Designing a minibinder against CbpM

The target is the chaperone modulator CbpM from Luteolibacter, or possibly one domain of it.

Target sequence: MNSDSEPADGELLDLEAASRLCGLPSEMIVEFTRTKVISVVRGGEPESLAFDSVCLHRLRKIEALHHDLSMTPKSIHFVMDLLDRLESAERELRMMRERLR

Starting binder sequence: MDRERYIREAEEFLRMMAEALRAVDDAGDSPLSRRLRRLMRIMFEGARELFRIFRNDDGDGDDSERALKFLVRILRRALRLVLELMELIKAQ

Modelled complex:
């Protein structure tokens, strides 16, 4: 579920709000934006970062990996990268099957 | 629950991905076949590297077991994809 009672669709959060809402240290979130694990709406200095609902969904997934499974940021990076590659390849397979009919 | 069981499952999934790659080594030279083999290789290499990271993690025992269970789920999904790509190559 991506509809929760606090942030509305289209609402942007700054770093402090994203950190509080997702339960992740601000410095961890900054590192994920630097390494492109999170693709933010507005980049640059930490105080300029802006997070939309897609970013928050990814941050909640990251929080679950970090908190529930005790994963380090480095391990989380590799997990998220592999998940992204899986999704991309699955989408490409679907597109290829449509073209080969 | 058994950490060693999860490790064995992950190893088996990786072995099956490697076998699928070998099964398509000589399967045609079309641009499509080359692209599908590349996707298979990317998935296998990523899955193998992720397994190495999780296996060598020195985390807490209970958290390590839960993390390995999660890893097994990811690798099963990657294996399914690799096998589907193999079938598509063979159907050409």
């Amino acid at each position: 579920m991506n509809s929760d009672s606090e942030p509305a669709d289209g609402e942007l959060l700054d770093l402090e709000a994203a950190s509080r809402l997702c339960g992740l240290p601000s410095e961890m979130i900054v590192e994920f934006t630097r390494t492109k694990v999170i693709s933010v709406v507005r980049g640059g200095e930490p105080e300029s970062l802006a997070f939309d609902s897609v970013c928050l969904h990814r941050l909640r997934k990251i929080e679950a990996l970090h908190h529930d499974l005790s994963m380090t940021p480095k391990s989380i990076h590799f997990v998220m990268d592999l998940l992204d590659r899986l999704e991309s390849a699955e989408r490409e397979l679907r597109m290829m099957r449509e073209r080969l009919r | 629950m058994d950490r060693e069981r999860y490790i064995r499952e992950a190893e088996e999934f990786l072995r099956m991905m490697a076998e699928a790659l070998r099964a398509v080594d000589d399967a045609g030279d079309s641009p499509l076949s080359r692209r599908l083999r590349r996707l298979m290789r990317i998935m296998f290499e990523g899955a193998r590297e992720l397994f190495r990271i999780f296996r060598n993690d020195d985390g807490d025992g209970d958290d390590s077991e839960r993390a390995l269970k999660f890893l097994v789920r990811i690798l099963r999904r990657a294996l399914r994809l690799v096998l589907e790509l193999m079938e598509l190559i063979k159907a050409q």

Every structure and outcome here comes from a computer prediction, and none has been measured.

1. Problem: Binder Leu81 rests against target Ala89 and Glu90. Suppose someone swaps in L81W. Is that an upgrade for predicted binding? Solution: No, a large downgrade. The mutant has no reliable placement on the target, perhaps because tryptophan is too bulky for this spot. The starting sequence remains the working design.

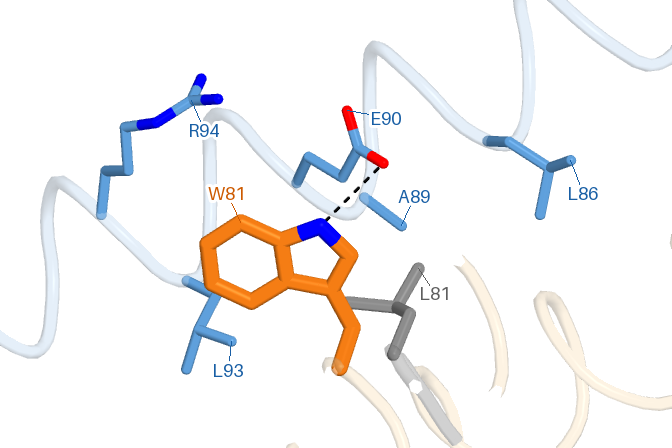
L81W near target Leu86, Ala89, Glu90 and Leu93, with the old side chain gray, the new one orange and target residues blue. Here and below, any dashes link polar atoms that lie close in one sampled model; the text follows the consensus of the predictions, so the two can differ.

2. Problem: Binder Arg35 pairs with target Glu92 and touches Met96, while binder Glu49 grazes target Phe78. Binder Leu50 meets target Phe78, Val79 and Leu82, and binder Phe70 meets target Leu65, Leu69, Met71 and Val79. How do R35Y, E49L, L50F and F70L together change binding? Solution: They severely erode predicted binding, leaving the binder's position uncertain. Shrinking Phe70 may loosen a hydrophobic cluster, but no single replacement can be blamed.

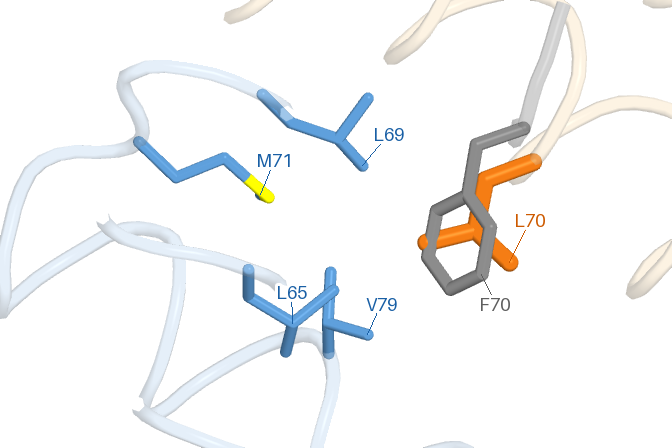
F70L beside target Leu65, Leu69, Met71 and Val79.

3. Problem: Binder Met43 lies against target Arg85 and Leu86. In which direction does M43W push predicted binding? Solution: Sharply downward. The tryptophan keeps target Leu86 but trades Arg85 for Ala89 and Glu90. Elsewhere, binder Leu32, Phe70 and Ile74 each lose a partner, suggesting that the large ring disturbs the fit along the interface.

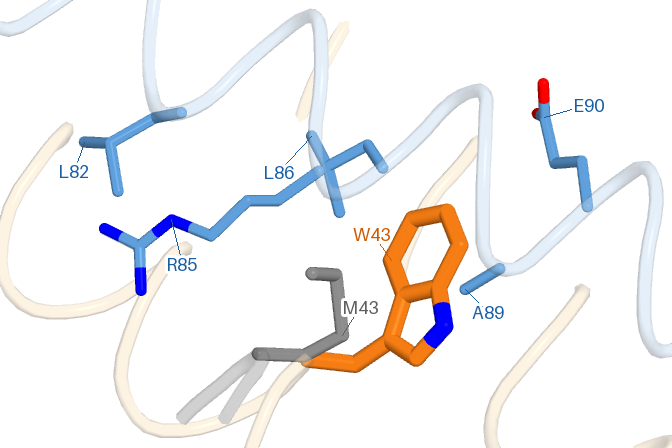
M43W among target Arg85, Leu86, Ala89 and Glu90.

4. Problem: Binder Leu36 presses on target Met96. Would L36A be an upgrade for predicted binding? Solution: Yes, an upgrade, and L36A enters the working design. Alanine only brushes Met96, but binder Leu81 and Leu85 now reach target Leu93, and binder Leu88 reaches target Met96. Less bulk on the binder's second helix probably lets its third helix settle closer.

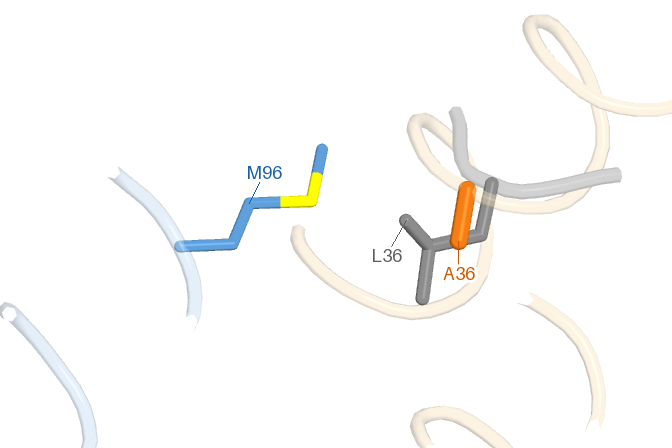
L36A beside target Met96.

5. Problem: Binder Leu32 touches target Met96 and Leu100. Explain how L32T changes binding. Solution: It leaves predicted binding about as is and is not kept. Threonine makes only light contact with target Met96. Binder Leu39 gains target Ala89, while binder Arg35 nears the like charge of target Arg99. The leucine's packing at position 32 seems dispensable.

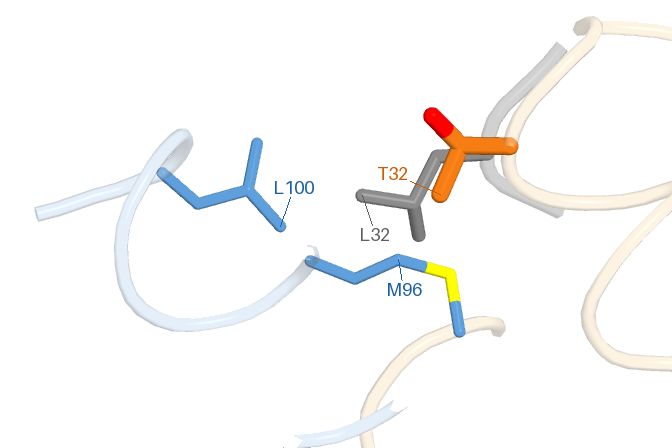
L32T beside target Met96 and Leu100.

6. Problem: Binder Leu39 leans on target Glu92. Which way does L39F move predicted binding? Solution: Downward. The ring retains target Glu92 and adds Ala89, and binder Met43 gains target Leu82. These contacts do not explain the decline, but they show that touching more of the target need not help.

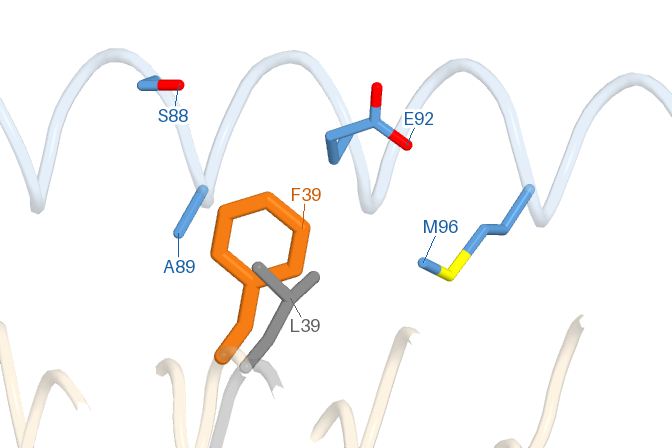
L39F near target Ser88, Ala89, Glu92 and Met96.

7. Problem: Binder Arg35 engages target Glu92 and Met96. Binder Ala47 grazes target Leu82, part of the patch under binder Leu50. Binder Arg77 lies on target Leu86 and forms a salt bridge with Glu90. Would R35K, A47L, L50F and R77F make an upgrade? Solution: No, a steep downgrade in predicted binding. Lys35 and Phe50 keep the old partners and Leu47 presses on target Leu82, but Phe77 hardly reaches the target. The lost salt bridge or crowding around Leu82 could be responsible.

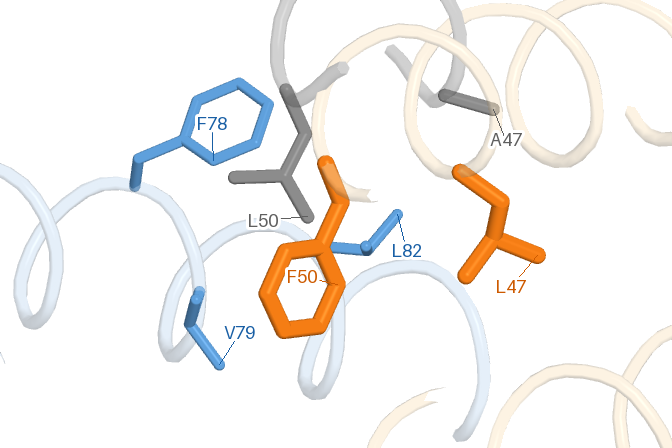
L50F and A47L beside target Phe78, Val79 and Leu82.

8. Problem: Binder Leu50 and Phe70 cover the hydrophobic surface around target Val79. Binder Arg77 and Glu84 form salt bridges with target Glu90 and Arg97, respectively. What do L50I, F70Q, R77E and E84L do to binding? Solution: They greatly weaken predicted binding, and no dependable complex emerges. Plausible causes include a polar glutamine facing hydrophobic residues and a new negative charge facing target Glu90.

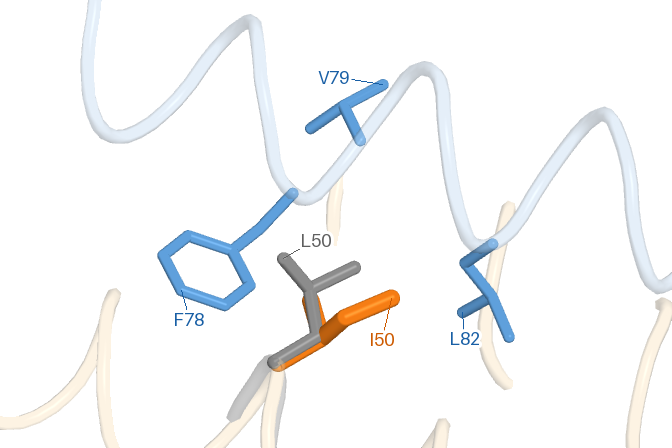
L50I near target Phe78, Val79 and Leu82, with the mutant overlaid on the working design's pose.

9. Problem: Binder Arg35 forms a salt bridge with target Glu92 and lies along Met96. In which direction does R35N push predicted binding? Solution: Nowhere much, so Arg35 stays. Asparagine hydrogen-bonds to Glu92 and still touches Met96. Binder Arg38 takes over the salt bridge, which may make up for the missing charge.

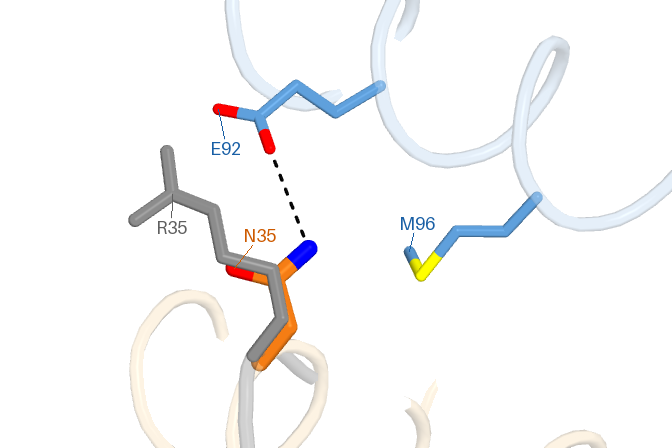
R35N beside target Glu92 and Met96.

10. Problem: Binder Ile42 skims target Arg85, and binder Met43 touches both Arg85 and Leu86. Binder Leu50 covers target Phe78, Val79 and Leu82, and binder Glu84 meets target Leu93 and Arg97. Suppose someone swaps in I42V, M43L, L50M and E84K. Is that an upgrade? Solution: No, more of a wash for predicted binding, and none is kept. Val42 makes a backbone hydrogen bond with target Arg85 and Leu43 adds target Ala89, while Met50 loses target Phe78 and Lys84 lacks the salt bridge. Gains and losses may cancel.

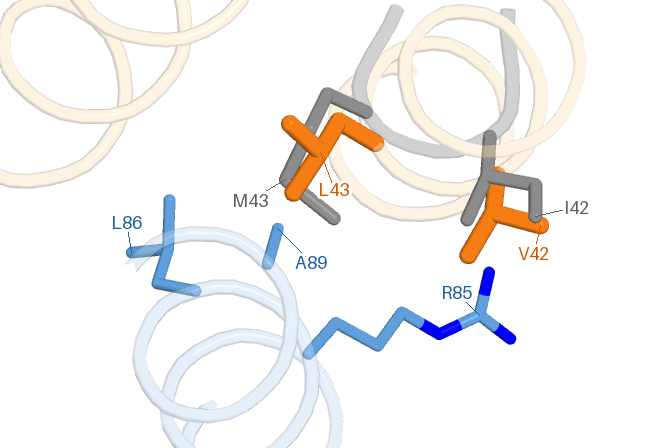
M43L and I42V near target Arg85, Leu86 and Ala89.

11. Problem: Binder Arg35 still contacts target Glu92 and Met96. Explain briefly how R35K changes binding. Solution: Predicted binding is essentially unchanged, and the working design keeps arginine. Lysine preserves both the salt bridge and the packing, presumably because it too carries a positive charge on a long, flexible chain.

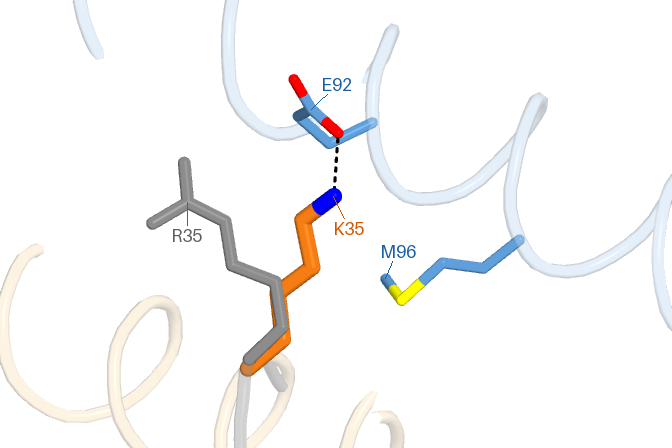
R35K beside target Glu92 and Met96.

12. Problem: Binder Asp63 hydrogen-bonds to target Ser70, and binder Arg66 brushes target Asp68 and Leu69. Binder Ala78 grazes target Leu86, and binder Leu88 rests on target Met96 and Leu100. Where do D63N, R66E, A78D and L88F push predicted binding? Solution: Far downward. The mutant cannot be placed with confidence. New negative charges near the target's acidic Asp68 and hydrophobic Leu86 may be at fault, though neither is tested alone.

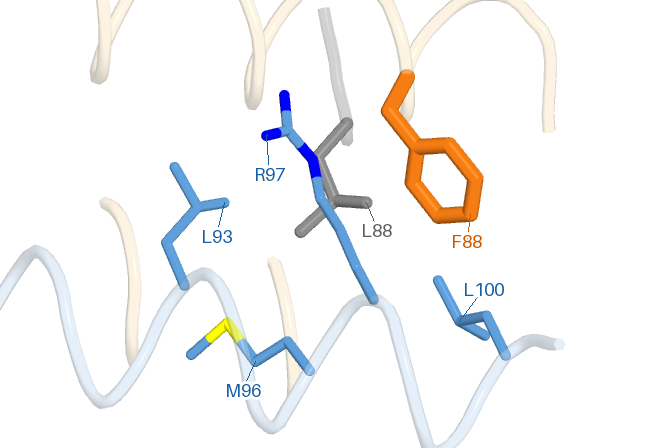
L88F near target Leu93, Met96, Arg97 and Leu100, with the mutant overlaid on the working design's pose.

13. Problem: Binder Asp2 has no lasting target contact, and binder Ile42 skims target Arg85. Binder Ile74 sits against target Leu82, and binder Glu84 touches target Leu93 and pairs with Arg97. Would D2L, I42D, I74A and E84N be an upgrade? Solution: Yes, predicted binding improves, and all four join the working design. Leu2 still lacks a steady partner, Asp42 makes a backbone hydrogen bond with target Arg85, and Ala74 lightly touches target Leu82 and Leu86. Asn84 keeps target Leu93 without the salt bridge. Less bulk at 74 or an acid near Arg85 may help, but the credit belongs to the set.

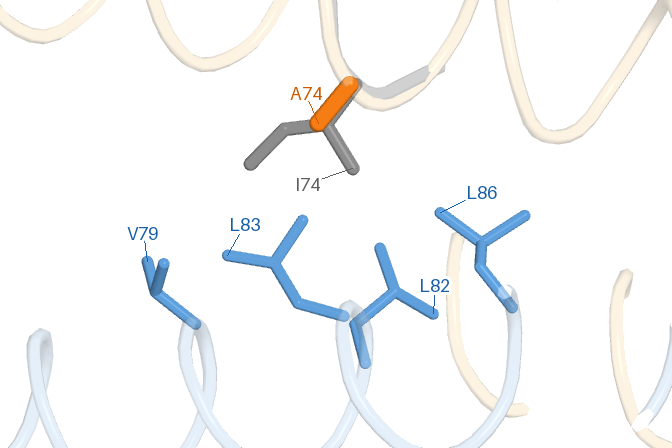
I74A among target Val79, Leu82, Leu83 and Leu86.

14. Problem: Binder Glu12 and Val82 have no consistent target partners. Binder Leu32 touches target Leu100, and binder Ala78 grazes target Leu86. How do E12R, L32T, A78Q and V82I change binding? Solution: They erode predicted binding. Thr32 makes only glancing contacts, Gln78 presses on target Leu86, and binder Leu50 and Phe54 both lose target Val79. Since L32T alone is neutral in mutant 5, the added bulk at 78 is a likelier suspect, though an unproven one.

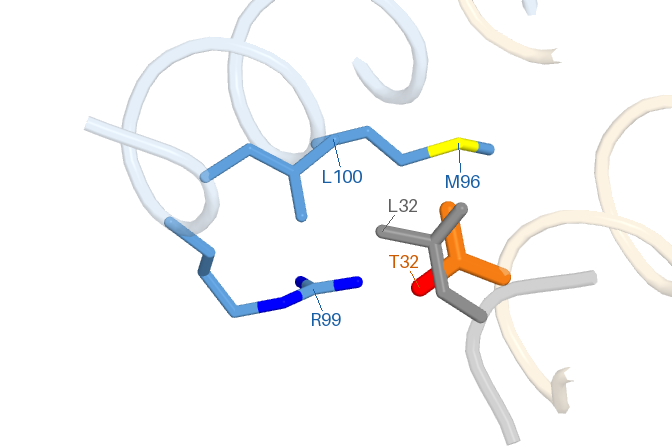
L32T near target Met96, Arg99 and Leu100.

15. Problem: Binder Ala36 brushes target Met96, and binder Leu50 covers target Phe78, Val79 and Leu82. Binder Asn84 touches target Leu93, and binder Leu88 meets target Met96 and Leu100. In which direction do A36I, L50M, N84L and L88E push predicted binding? Solution: Steeply downward. Ile36 presses on target Met96, Met50 loses target Phe78, and Leu84 keeps target Leu93. Glu88 turns to target Leu93 and forms a salt bridge with Arg97. Binder Leu81 loses target Leu93, so renewed bulk at 36 may undo the fit gained in mutant 4.

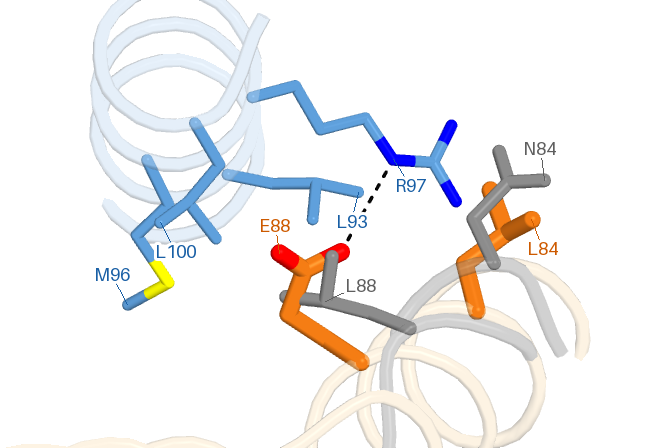
L88E and N84L near target Leu93, Met96, Arg97 and Leu100.

16. Problem: Binder Leu39 leans on target Glu92, and binder Arg66 hydrogen-bonds to the backbone of target Asp68. Binder Phe70 nestles among target Leu65, Leu69, Met71 and Val79, while binder Ala78 grazes target Leu86. Suppose someone swaps in L39K, R66L, F70W and A78R. Is that an upgrade? Solution: No, a downgrade in predicted binding. The binder shifts, with salt bridges from Lys39 to target Glu92 and from Arg78 to target Glu87 and Glu90. Leu66 and Trp70 have no steady hold on the target. The new charge pairs apparently cannot replace the lost hydrophobic cluster.

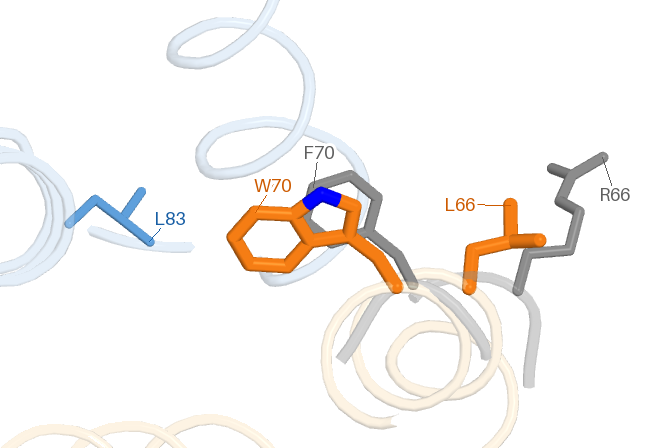
F70W and R66L with target Leu83, the earlier binder overlaid on the mutant's pose.

17. Problem: Binder Glu49 now lies against target Phe78. Explain how E49R changes binding. Solution: It leaves predicted binding about as is and is not adopted. Arginine also rests on Phe78, although binder Asp42 loses its hydrogen bond to target Arg85. The Phe78 contact probably depends on the side chain's carbon stem, whichever charge it carries.

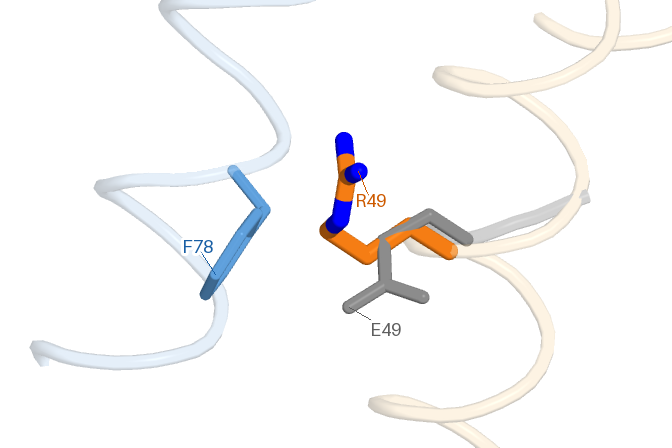
E49R beside target Phe78.

The best design overall is mutant 13, which carries D2L, L36A, I42D, I74A and E84N. It is predicted to bind far better than the start, with a confidently modelled interface.

Final sequence: MLRERYIREAEEFLRMMAEALRAVDDAGDSPLSRRARRLMRDMFEGARELFRIFRNDDGDGDDSERALKFLVRALRRALRLVLNLMELIKAQ

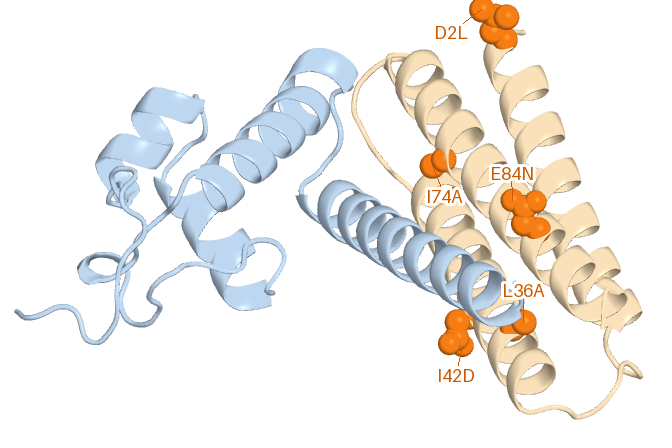
The final complex, with the target pale blue, the binder pale orange and side chains that differ from the start as orange spheres.

What does CbpM want from a binder? The predictions favor a long hydrophobic strip on two helices. At one end, binder Leu50, Ile53, Phe54 and Phe70 cover the target surface around Met71, Phe78 and Val79. Further along, medium-sized binder Met43, Leu81, Leu85 and Leu88 follow the target from Leu86 to Leu100. Binder Arg35 and Arg77 complement target Glu92 and Glu90, although lysine or asparagine serves about equally at 35. Binder position 32 tolerates threonine, 49 accepts either charge, and the salt bridge at 84 appears optional.

The predictions also favor restraint in size. Alanine at binder position 36 helps on its own, and alanine at 74 belongs to a favorable set. They disfavor phenylalanine at 39 and tryptophan at 43 or 81. Every mutant that replaces binder Phe70, Arg77, Ala78 or Leu88 also fares worse, so these residues are safest left in place, although each is changed only alongside others.